The binder covered a mixed surface on a DUF1232 domain-containing protein from Verrucomicrobiota: a hydrophobic stretch near the N-terminus, several tyrosines, and a loop rich in aliphatic side chains that led into an acidic patch. All structures here were computed, and every verdict on binding is a prediction drawn from a modeled interface, not a measurement.

Target sequence: MLSPIVKAATIDEYIENAASGIVPGELGRLADLSGRLWDKVTEADPVRHPRLQAQARILEILLVTYQPRYDELPSDERRALGELGVAASYLLKGYDVIPDEVEEIGFDDDAFLVDAVFSRNRDVIERWVASRLERSISASLFAPSR

Starting design, an 86-residue minibinder: HERLRELFRALRALIIFAFKLLFPFDDDDNYEDDEDAQDYIDILNDKSIDPDDPEDLEKLVKKFKKAVDKGASKFAKKMLDEFLKA

Predicted structure:
């Protein structure tokens, strides 16, 4: 949907700038709200959005696990956590003001942004998931190469 | 006619994406006092847009461009420019 229109470089620049503005207090707030991420994506069609529900679960786990240790993390892990915060914040936004007749807005934008964040931070996320989970789930979490 | 409706869907998806990117999470989801946010909401709620009318596609592009220029967002500008080239 959005991928043929929005260039990867444009969304990458947005993610980097937005993540750099996220402070540890905001990450704490997002971690406290992260239990609601599943509720936001539970109705997503797994054929249309094959990774989104798994990504929402991983977002919750990683925010809760690593946010309290933010100041101890190396720079690549701090960046990854900030970008996960951008994804979580996007998923949590309300949409009551958006008209119902725009059917194409389902989860296409959510999936696009979350895929971009996961692809950008694949190495960190895989490392963290391996330490928290006992098996690889990379096909469940990462889009094919852009 | 079928291609035109695909373009309308793509443009509206882009406007929604820009709106969600530009206006941060708000528990109230109430943008009454945010003039820039209201511009996007007004565009999305414009019932006069006919998806079978190619002139209305141009009208929607012009409204979105006006909102983007007024808000001075470089990301919304880039995304609109990329849409117009596609």
């Amino acid at each position: 949907m959005l991928s043929p229109i929005v260039k990867a470089a444009t969304i990458d620049e947005y993610i980097e700038n937005a993540a750099s503005g996220i402070v540890p207090g905001e990450l704490g707030r997002l971690a406290d709200l992260s239990g609601r991420l599943w509720d936001k994506v539970t109705e997503a069609d797994p054929v249309r959005h094959p990774r989104l529900q798994a990504q929402a679960r991983i977002l919750e786990i990683l925010l809760v696990t690593y946010q309290p240790r933010y100041d101890e993390l190396p720079s690549d892990e701090r960046r990854a956590l900030g970008e996960l915060g951008v994804a979580a914040s996007y998923l949590l936004k309300g949409y009551d003001v958006i008209p119902d007749e725009v059917e194409e807005i389902g989860f296409d934008d959510d999936a696009f942004l979350v895929d971009a964040v996961f692809s950008r931070n694949r190495d960190v996320i895989e490392r963290w998931v391996a330490s928290r989970l006992e098996r690889s789930i990379s096909a469940s979490l990462f889009a094919p190469s852009r | 006619h079928e291609r035109l409706r695909e373009l309308f869907r793509a443009l509206r998806a882009l406007i929604i994406f820009a709106f969600k990117l530009l206006f941060p999470f708000d528990d109230d989801d109430n943008y009454e006092d945010d003039e820039d946010a209201q511009d996007y909401i007004d565009i999305l709620n414009d019932k006069s847009i006919d998806p079978d009318d190619p002139e209305d596609l141009e009208k929607l592009v012009k409204k979105f461009k006006k909102a983007v220029d007024k808000g001075a967002s470089k990301f919304a500008k880039k995304m609109l420019d990329e849409f117009l080239k596609a």

The binder's first helix lay against target Tyr90 and the acidic patch, its second touched target Val97 and Pro99, and its fourth met the target's N-terminal region. Each step mutated the binder and was compared with the baseline, the best design up to that point.

Ile16Lys/Phe17Leu/Glu82Ala ranked lower than the starting design. Lys16 traded hydrophobic packing for salt bridges to target Asp109 and Asp110, and Leu17 reached fewer residues than the phenylalanine had. Ala82 could not keep the glutamate's hydrogen bonds to target Thr10 and the Lys7 backbone, one plausible cost.

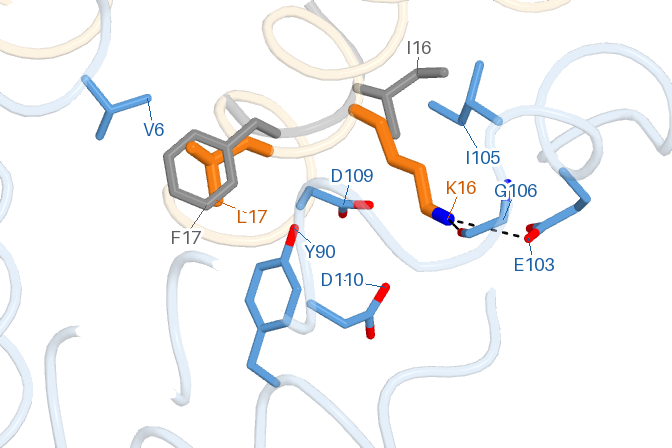
Ile16Lys and Phe17Leu near target Tyr90, Asp109 and Asp110, with old side chains gray, new ones orange and target residues blue. The close-ups each come from a single predicted structure, whose polar contacts are dashed; some don't hold up in repeat predictions, and the text doesn't count them.

Ile16Lys/Asn45Lys ranked far lower. Binder Ile16 had rested on target Ile98, Val102 and Ile105, and Asn45 on target Pro99. With both turned to lysine, no reliable binding pose emerged, so there were no new contacts to interpret.

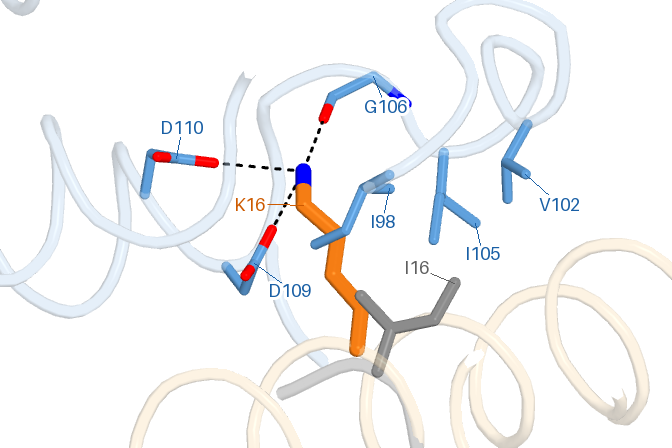
Ile16Lys with target Ile98, Val102, Asp109 and Asp110.

Asn45Lys/Phe75Leu ranked lower, and the binder shifted. Lys45 only grazed target Val97 and Pro99. In the fourth helix, Leu75 left the ring's partners, target Glu13, Tyr14 and Asn17, for Ala9, Thr10 and Ile11. Both mutations may have loosened the original fit.

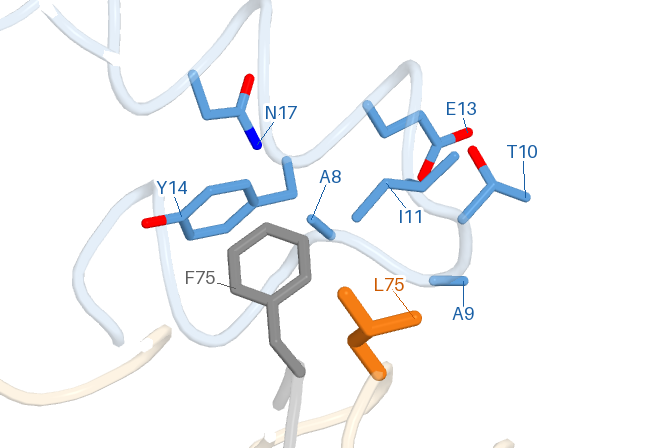
Phe75Leu with target Thr10, Ile11, Glu13 and Tyr14.

Ile16Lys/Phe17Leu/Leu21Ala ranked higher and became the baseline. Lys16 still packed on target Ile98, while its charged tip paired with Asp109 and hydrogen-bonded to the Gly106 backbone. Leu17 settled on target Tyr90 and Phe112, and Ala21 retained contact with target Tyr14. The first step had shared two of these mutations, so keeping Glu82, shrinking residue 21, or both apparently made the difference.

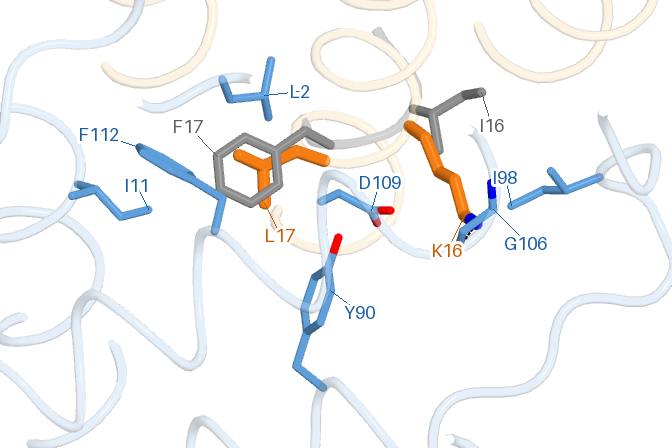
Phe17Leu and Ile16Lys with target Tyr90, Ile98, Asp109 and Phe112.

With Arg12Leu/Ala13Thr, the design ranked far lower. Arg12 had lacked a steady partner, and leucine merely brushed target Ile105. Thr13 kept the alanine's contact with target Leu2 but also met Asp108 and Asp109, while binder Leu17 lost target Phe112. The branched threonine may have crowded the helix's footing.

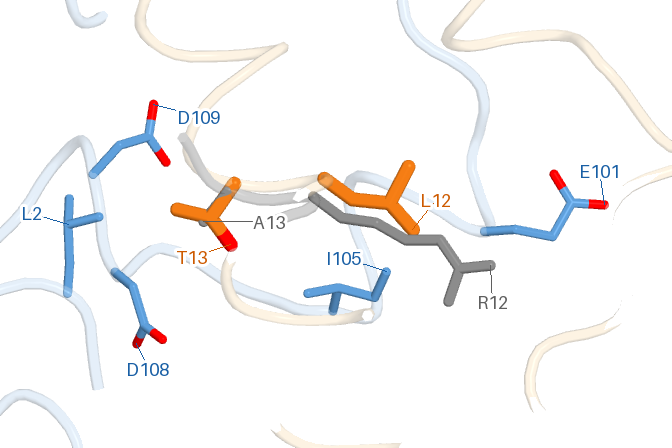
Ala13Thr and Arg12Leu with target Leu2, Ile105, Asp108 and Asp109.

Ala21Tyr/Glu82Phe ranked far lower too. Tyr21 added contact with target Tyr14 and Asn17, but Phe82 gave up the hydrogen bonds to target Lys7 and Thr10 and packed on Ala9 and Thr10. The binder moved, suggesting that the original arrangement could not accommodate one or both rings.

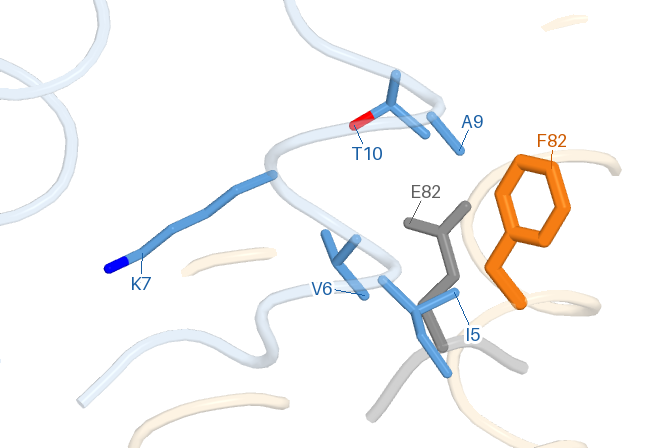
Glu82Phe with target Lys7, Ala9 and Thr10.

Arg9Asp/Glu82Lys/Phe83Val fell far lower in rank and yielded no dependable pose. Binder Arg9 had formed salt bridges with target Glu104 and Asp108, which an aspartate would be expected to repel. The step also replaced the hydrogen-bonding Glu82 and the ring that covered target Ile5, so the causes could not be separated.

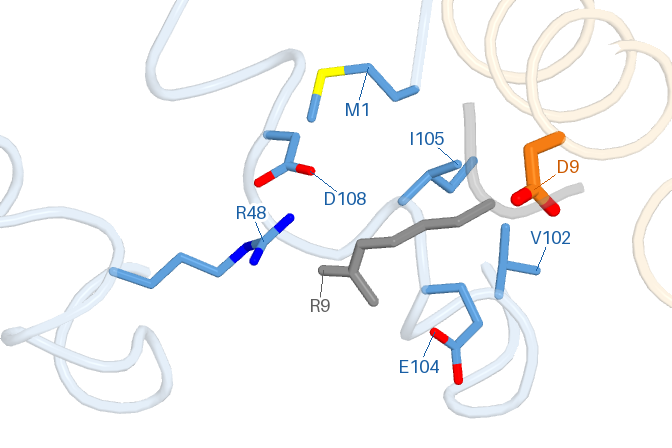
Arg9Asp with target Arg48, Glu104, Ile105 and Asp108.

Leu44Glu/Ala86Val ranked far lower, with the binder's placement left uncertain. Leu44, in the second helix, had packed on target Ile98, and the terminal Ala86 on target Ile5. Putting a charge against a hydrophobic side chain was a likely penalty, though the bulkier valine may have contributed.

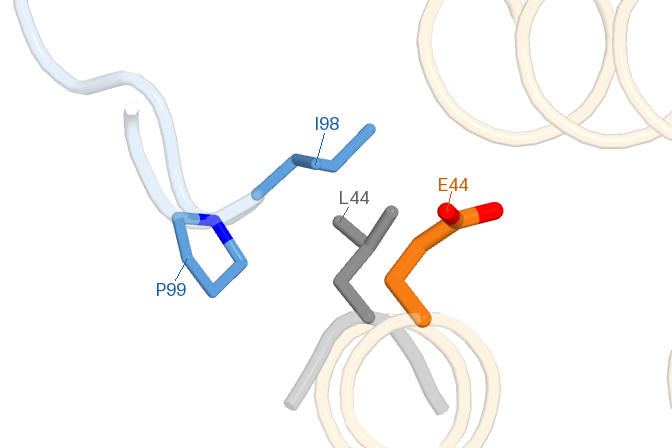
Leu44Glu with target Ile98 and Pro99.

Asp27Glu/Ile41Tyr ranked about level with the baseline and was not carried forward. Binder loop residue 27 had no consistent partner in either form. Tyr41 packed on target Val97 as isoleucine had, so the larger side chain found nothing new.

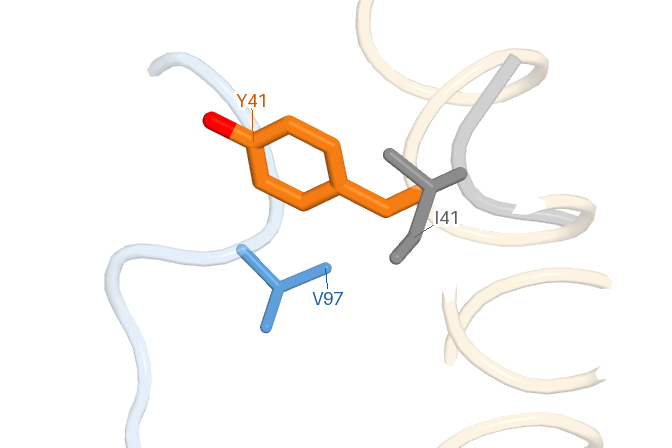
Ile41Tyr with target Val97.

For Phe19Tyr/Phe25Leu/Glu82Ile, the ranking was far lower. The binder slid, and residue 19 kept target Ile98 but exchanged Tyr95 for Lys93. Leu25 packed on target Leu92 and Lys93, where the phenylalanine had only skimmed Gly94 and Tyr95. That gain apparently could not offset the losses, which included both hydrogen bonds at binder position 82.

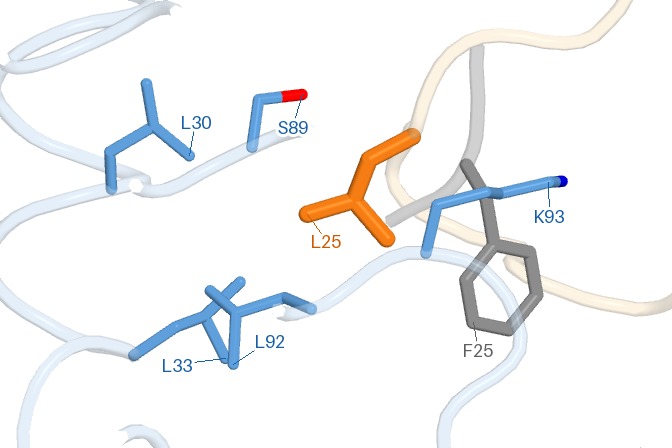
Phe25Leu near target Leu92 and Lys93, with the old binder laid onto the new pose.

Lys20Met/Ala21Asn/Glu82Leu ranked far lower and produced no convincing complex. Binder Lys20 had laid its chain along target Tyr90, Lys93 and Tyr95, hydrogen-bonded to the Tyr90 backbone and paired with Asp110. Methionine could imitate the chain but not the charged tip. The step also placed a polar group where Ala21 had met target Tyr14 and removed the Glu82 carboxylate.

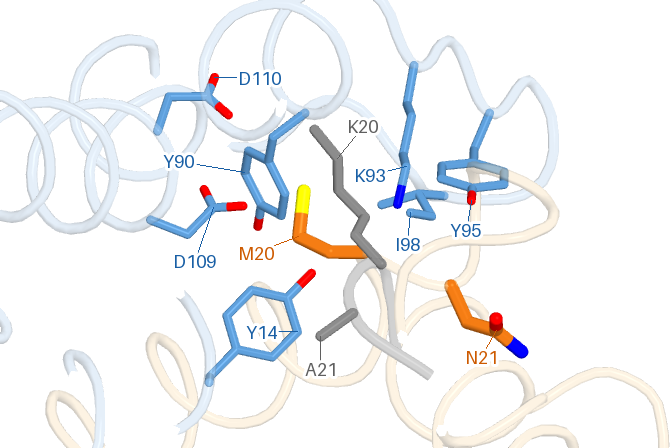
Lys20Met and Ala21Asn near target Tyr14, Tyr90 and Asp110, with the variant laid onto the earlier design's pose.

Tyr31Phe/Lys65Glu ranked higher, and both mutations entered the baseline. Without its hydroxyl, the ring at binder loop position 31 touched target Val97 as well as Tyr95, and nearby Asp29 gained packing on that tyrosine. A snugger hydrophobic fit was a reasonable explanation. Residue 65, in the third helix, made no lasting target contact either way, though an indirect effect remained possible.

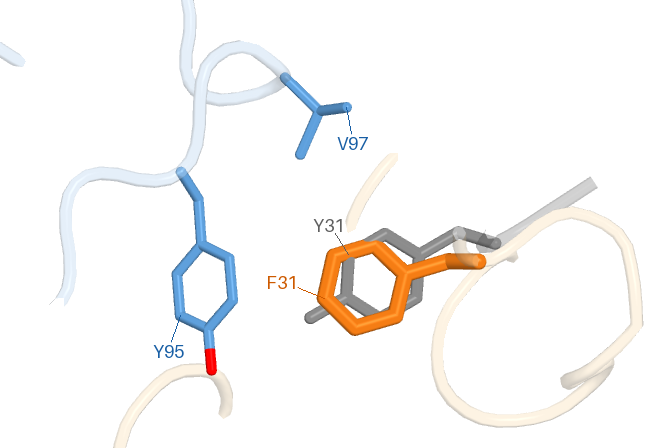
Tyr31Phe with target Tyr95 and Val97.

Lys16Ile/Asp53Ser/Glu82Asp ranked lower. Ile16 still packed on target Ile98 and Val102 but lost the lysine's salt bridges to Glu103 and Asp109 and its hydrogen bond to Gly106. Asp82 preserved both of the glutamate's hydrogen bonds, and residue 53 stayed clear of the target. This pointed toward position 16 as the main loss, without proving it.

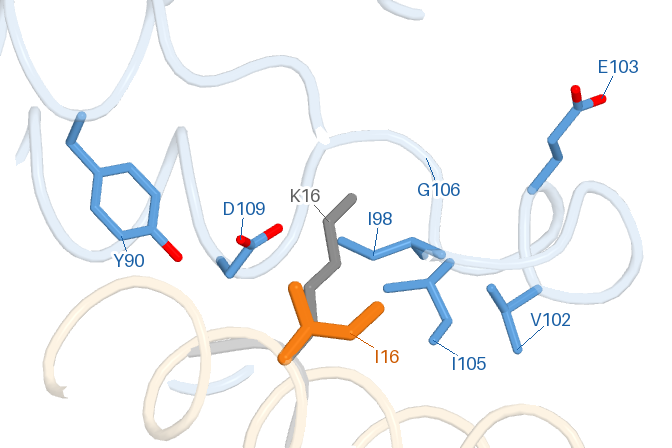
Lys16Ile with target Ile98, Val102, Glu103, Gly106 and Asp109.

Arg9Asp/Leu17Met landed far lower in rank. Asp9 kept contact with target Ile105 but lost the hydrogen bond to its backbone and the salt bridge to Asp108. Met17 held on to target Phe112 while leaving Tyr90 for Ile11 and Asp109. Reversing a charge beside the acidic patch probably hurt, as might the altered packing.

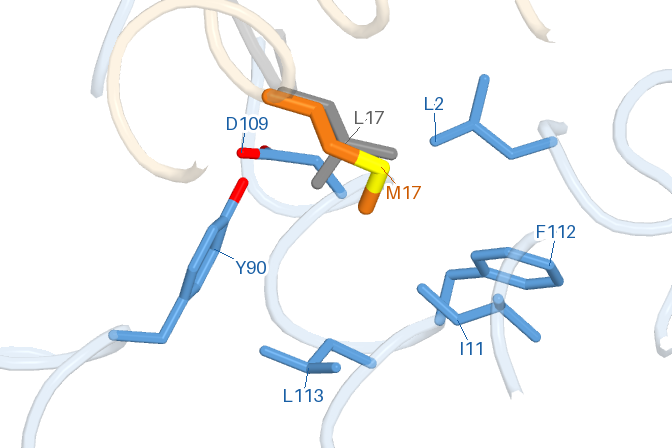
Leu17Met with target Ile11, Tyr90, Asp109 and Phe112.

Lys16Asp/Phe23Leu/Phe75Trp ranked far lower, and no trustworthy pose was found. Aspartate brought a negative charge to where lysine had paired with target Glu103 and Asp109, making repulsion a likely factor. Binder Phe23 had bonded to target Tyr95 through its backbone, and Phe75 had fitted against target Thr10, Ile11 and Tyr14; the effects of replacing them were unresolved.

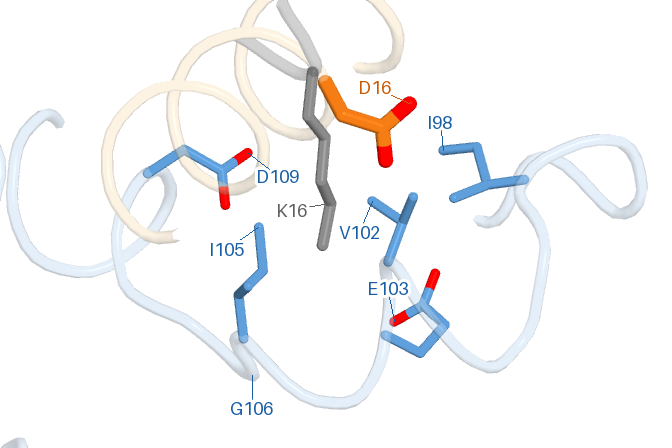
Lys16Asp near target Glu103 and Asp109, with the variant laid onto the earlier design's pose.

The design carrying Asp29Gly/Phe75Leu/Glu82Asn ranked far lower. Gly29 bonded to the target Gly94 backbone in place of the aspartate's contacts with Tyr95 and Asp96. Leu75 kept only target Tyr14, and Asn82 touched target Lys7 without either hydrogen bond. The loop and the fourth helix both seemed to lose grip.

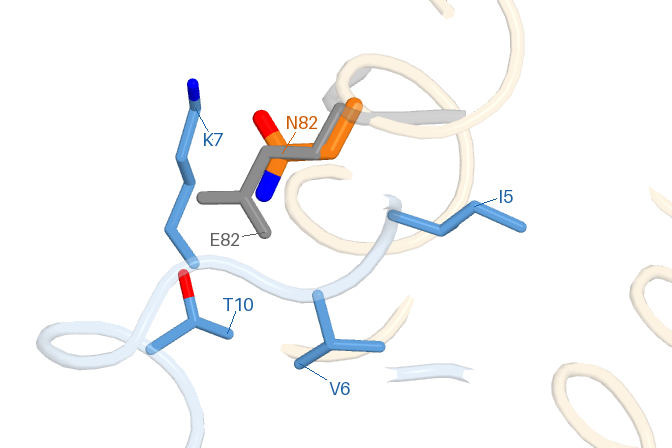
Glu82Asn with target Val6, Lys7 and Thr10.

Phe25Trp/Phe31Arg/Met79Ser likewise ranked far lower. Trp25 left target Leu92 and reached Leu33 and Ser89, while staying on Lys93. Arg31 abandoned target Tyr95 and Val97, and Ser79 lost the methionine's packing on target Val6. Turning two hydrophobic contacts polar probably outweighed anything the larger ring added.

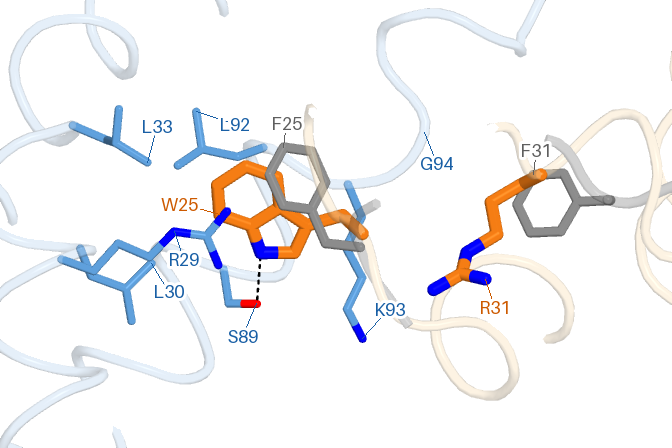
Phe25Trp and Phe31Arg, with target Leu33, Ser89, Leu92 and Lys93 drawn.

Phe25Thr/Leu44Lys ranked far lower, leaving the binding pose unsettled. Binder Phe25 had covered target Leu92 and Lys93, and Leu44 had rested on target Pro99 and Val102. Like glutamate earlier, lysine at 44 put a charge at a hydrophobic contact, though neither was tested alone.

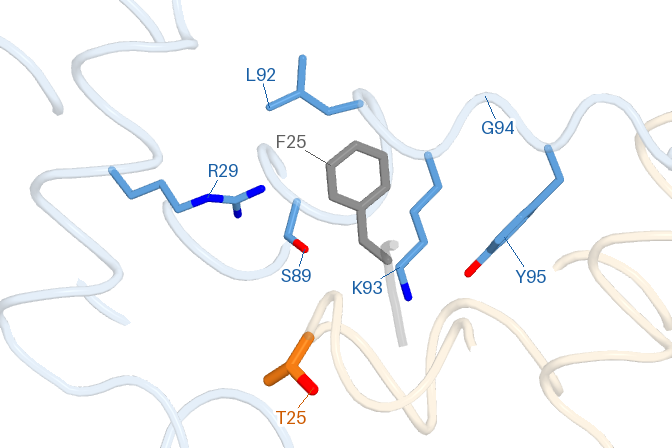
Phe25Thr near target Leu92 and Lys93, with the variant laid onto the earlier design's pose.

The best design overall combined Ile16Lys/Phe17Leu/Leu21Ala with Tyr31Phe/Lys65Glu. It ranked far higher than the start in predicted binding, and its interface was modeled with confidence.

Final design: HERLRELFRALRALIKLAFKALFPFDDDDNFEDDEDAQDYIDILNDKSIDPDDPEDLEKLVKKFEKAVDKGASKFAKKMLDEFLKA

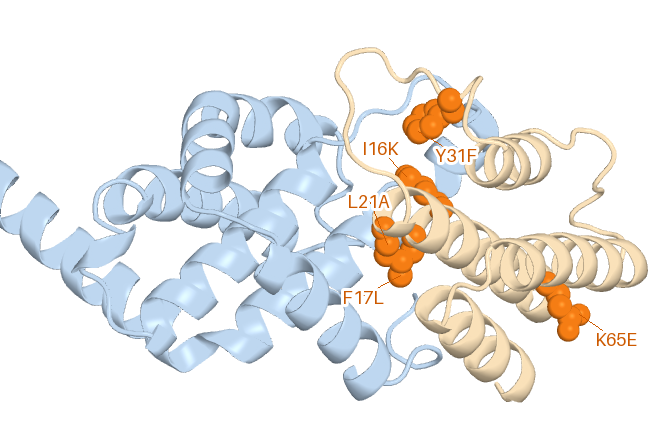
The whole final complex, with the target pale blue, the binder pale orange and side chains that differ from the start as orange spheres.

Because mutations always came in groups, each preference below is an inference. Along the binder's first helix, the predictions favored long, positive side chains facing the target's acidic patch: Arg9 for Asp108, Lys16 for Glu103 and Asp109, and Lys20 for Asp110. Lys16 appeared in a higher-ranked design only alongside Leu17, which packed on target Tyr90 and Phe112, and a small Ala21 against target Tyr14. Alanine was also retained at binder position 13.

Elsewhere, the predictions favored hydrophobic cover: binder Phe19, Phe25, Phe31 and Leu44 over the target stretch from Leu92 to Val102, and binder Phe75, Met79 and Phe83 over the N-terminal region. They also favored glutamate at binder position 82, hydrogen-bonded to target Thr10 and the Lys7 backbone; every design that replaced it ranked lower. The changes to avoid, by these models, were acids at binder positions 9 and 16, charges at 31 and 44, extra bulk at 13 and 21, and loss of the polar tips of Lys20 and Glu82.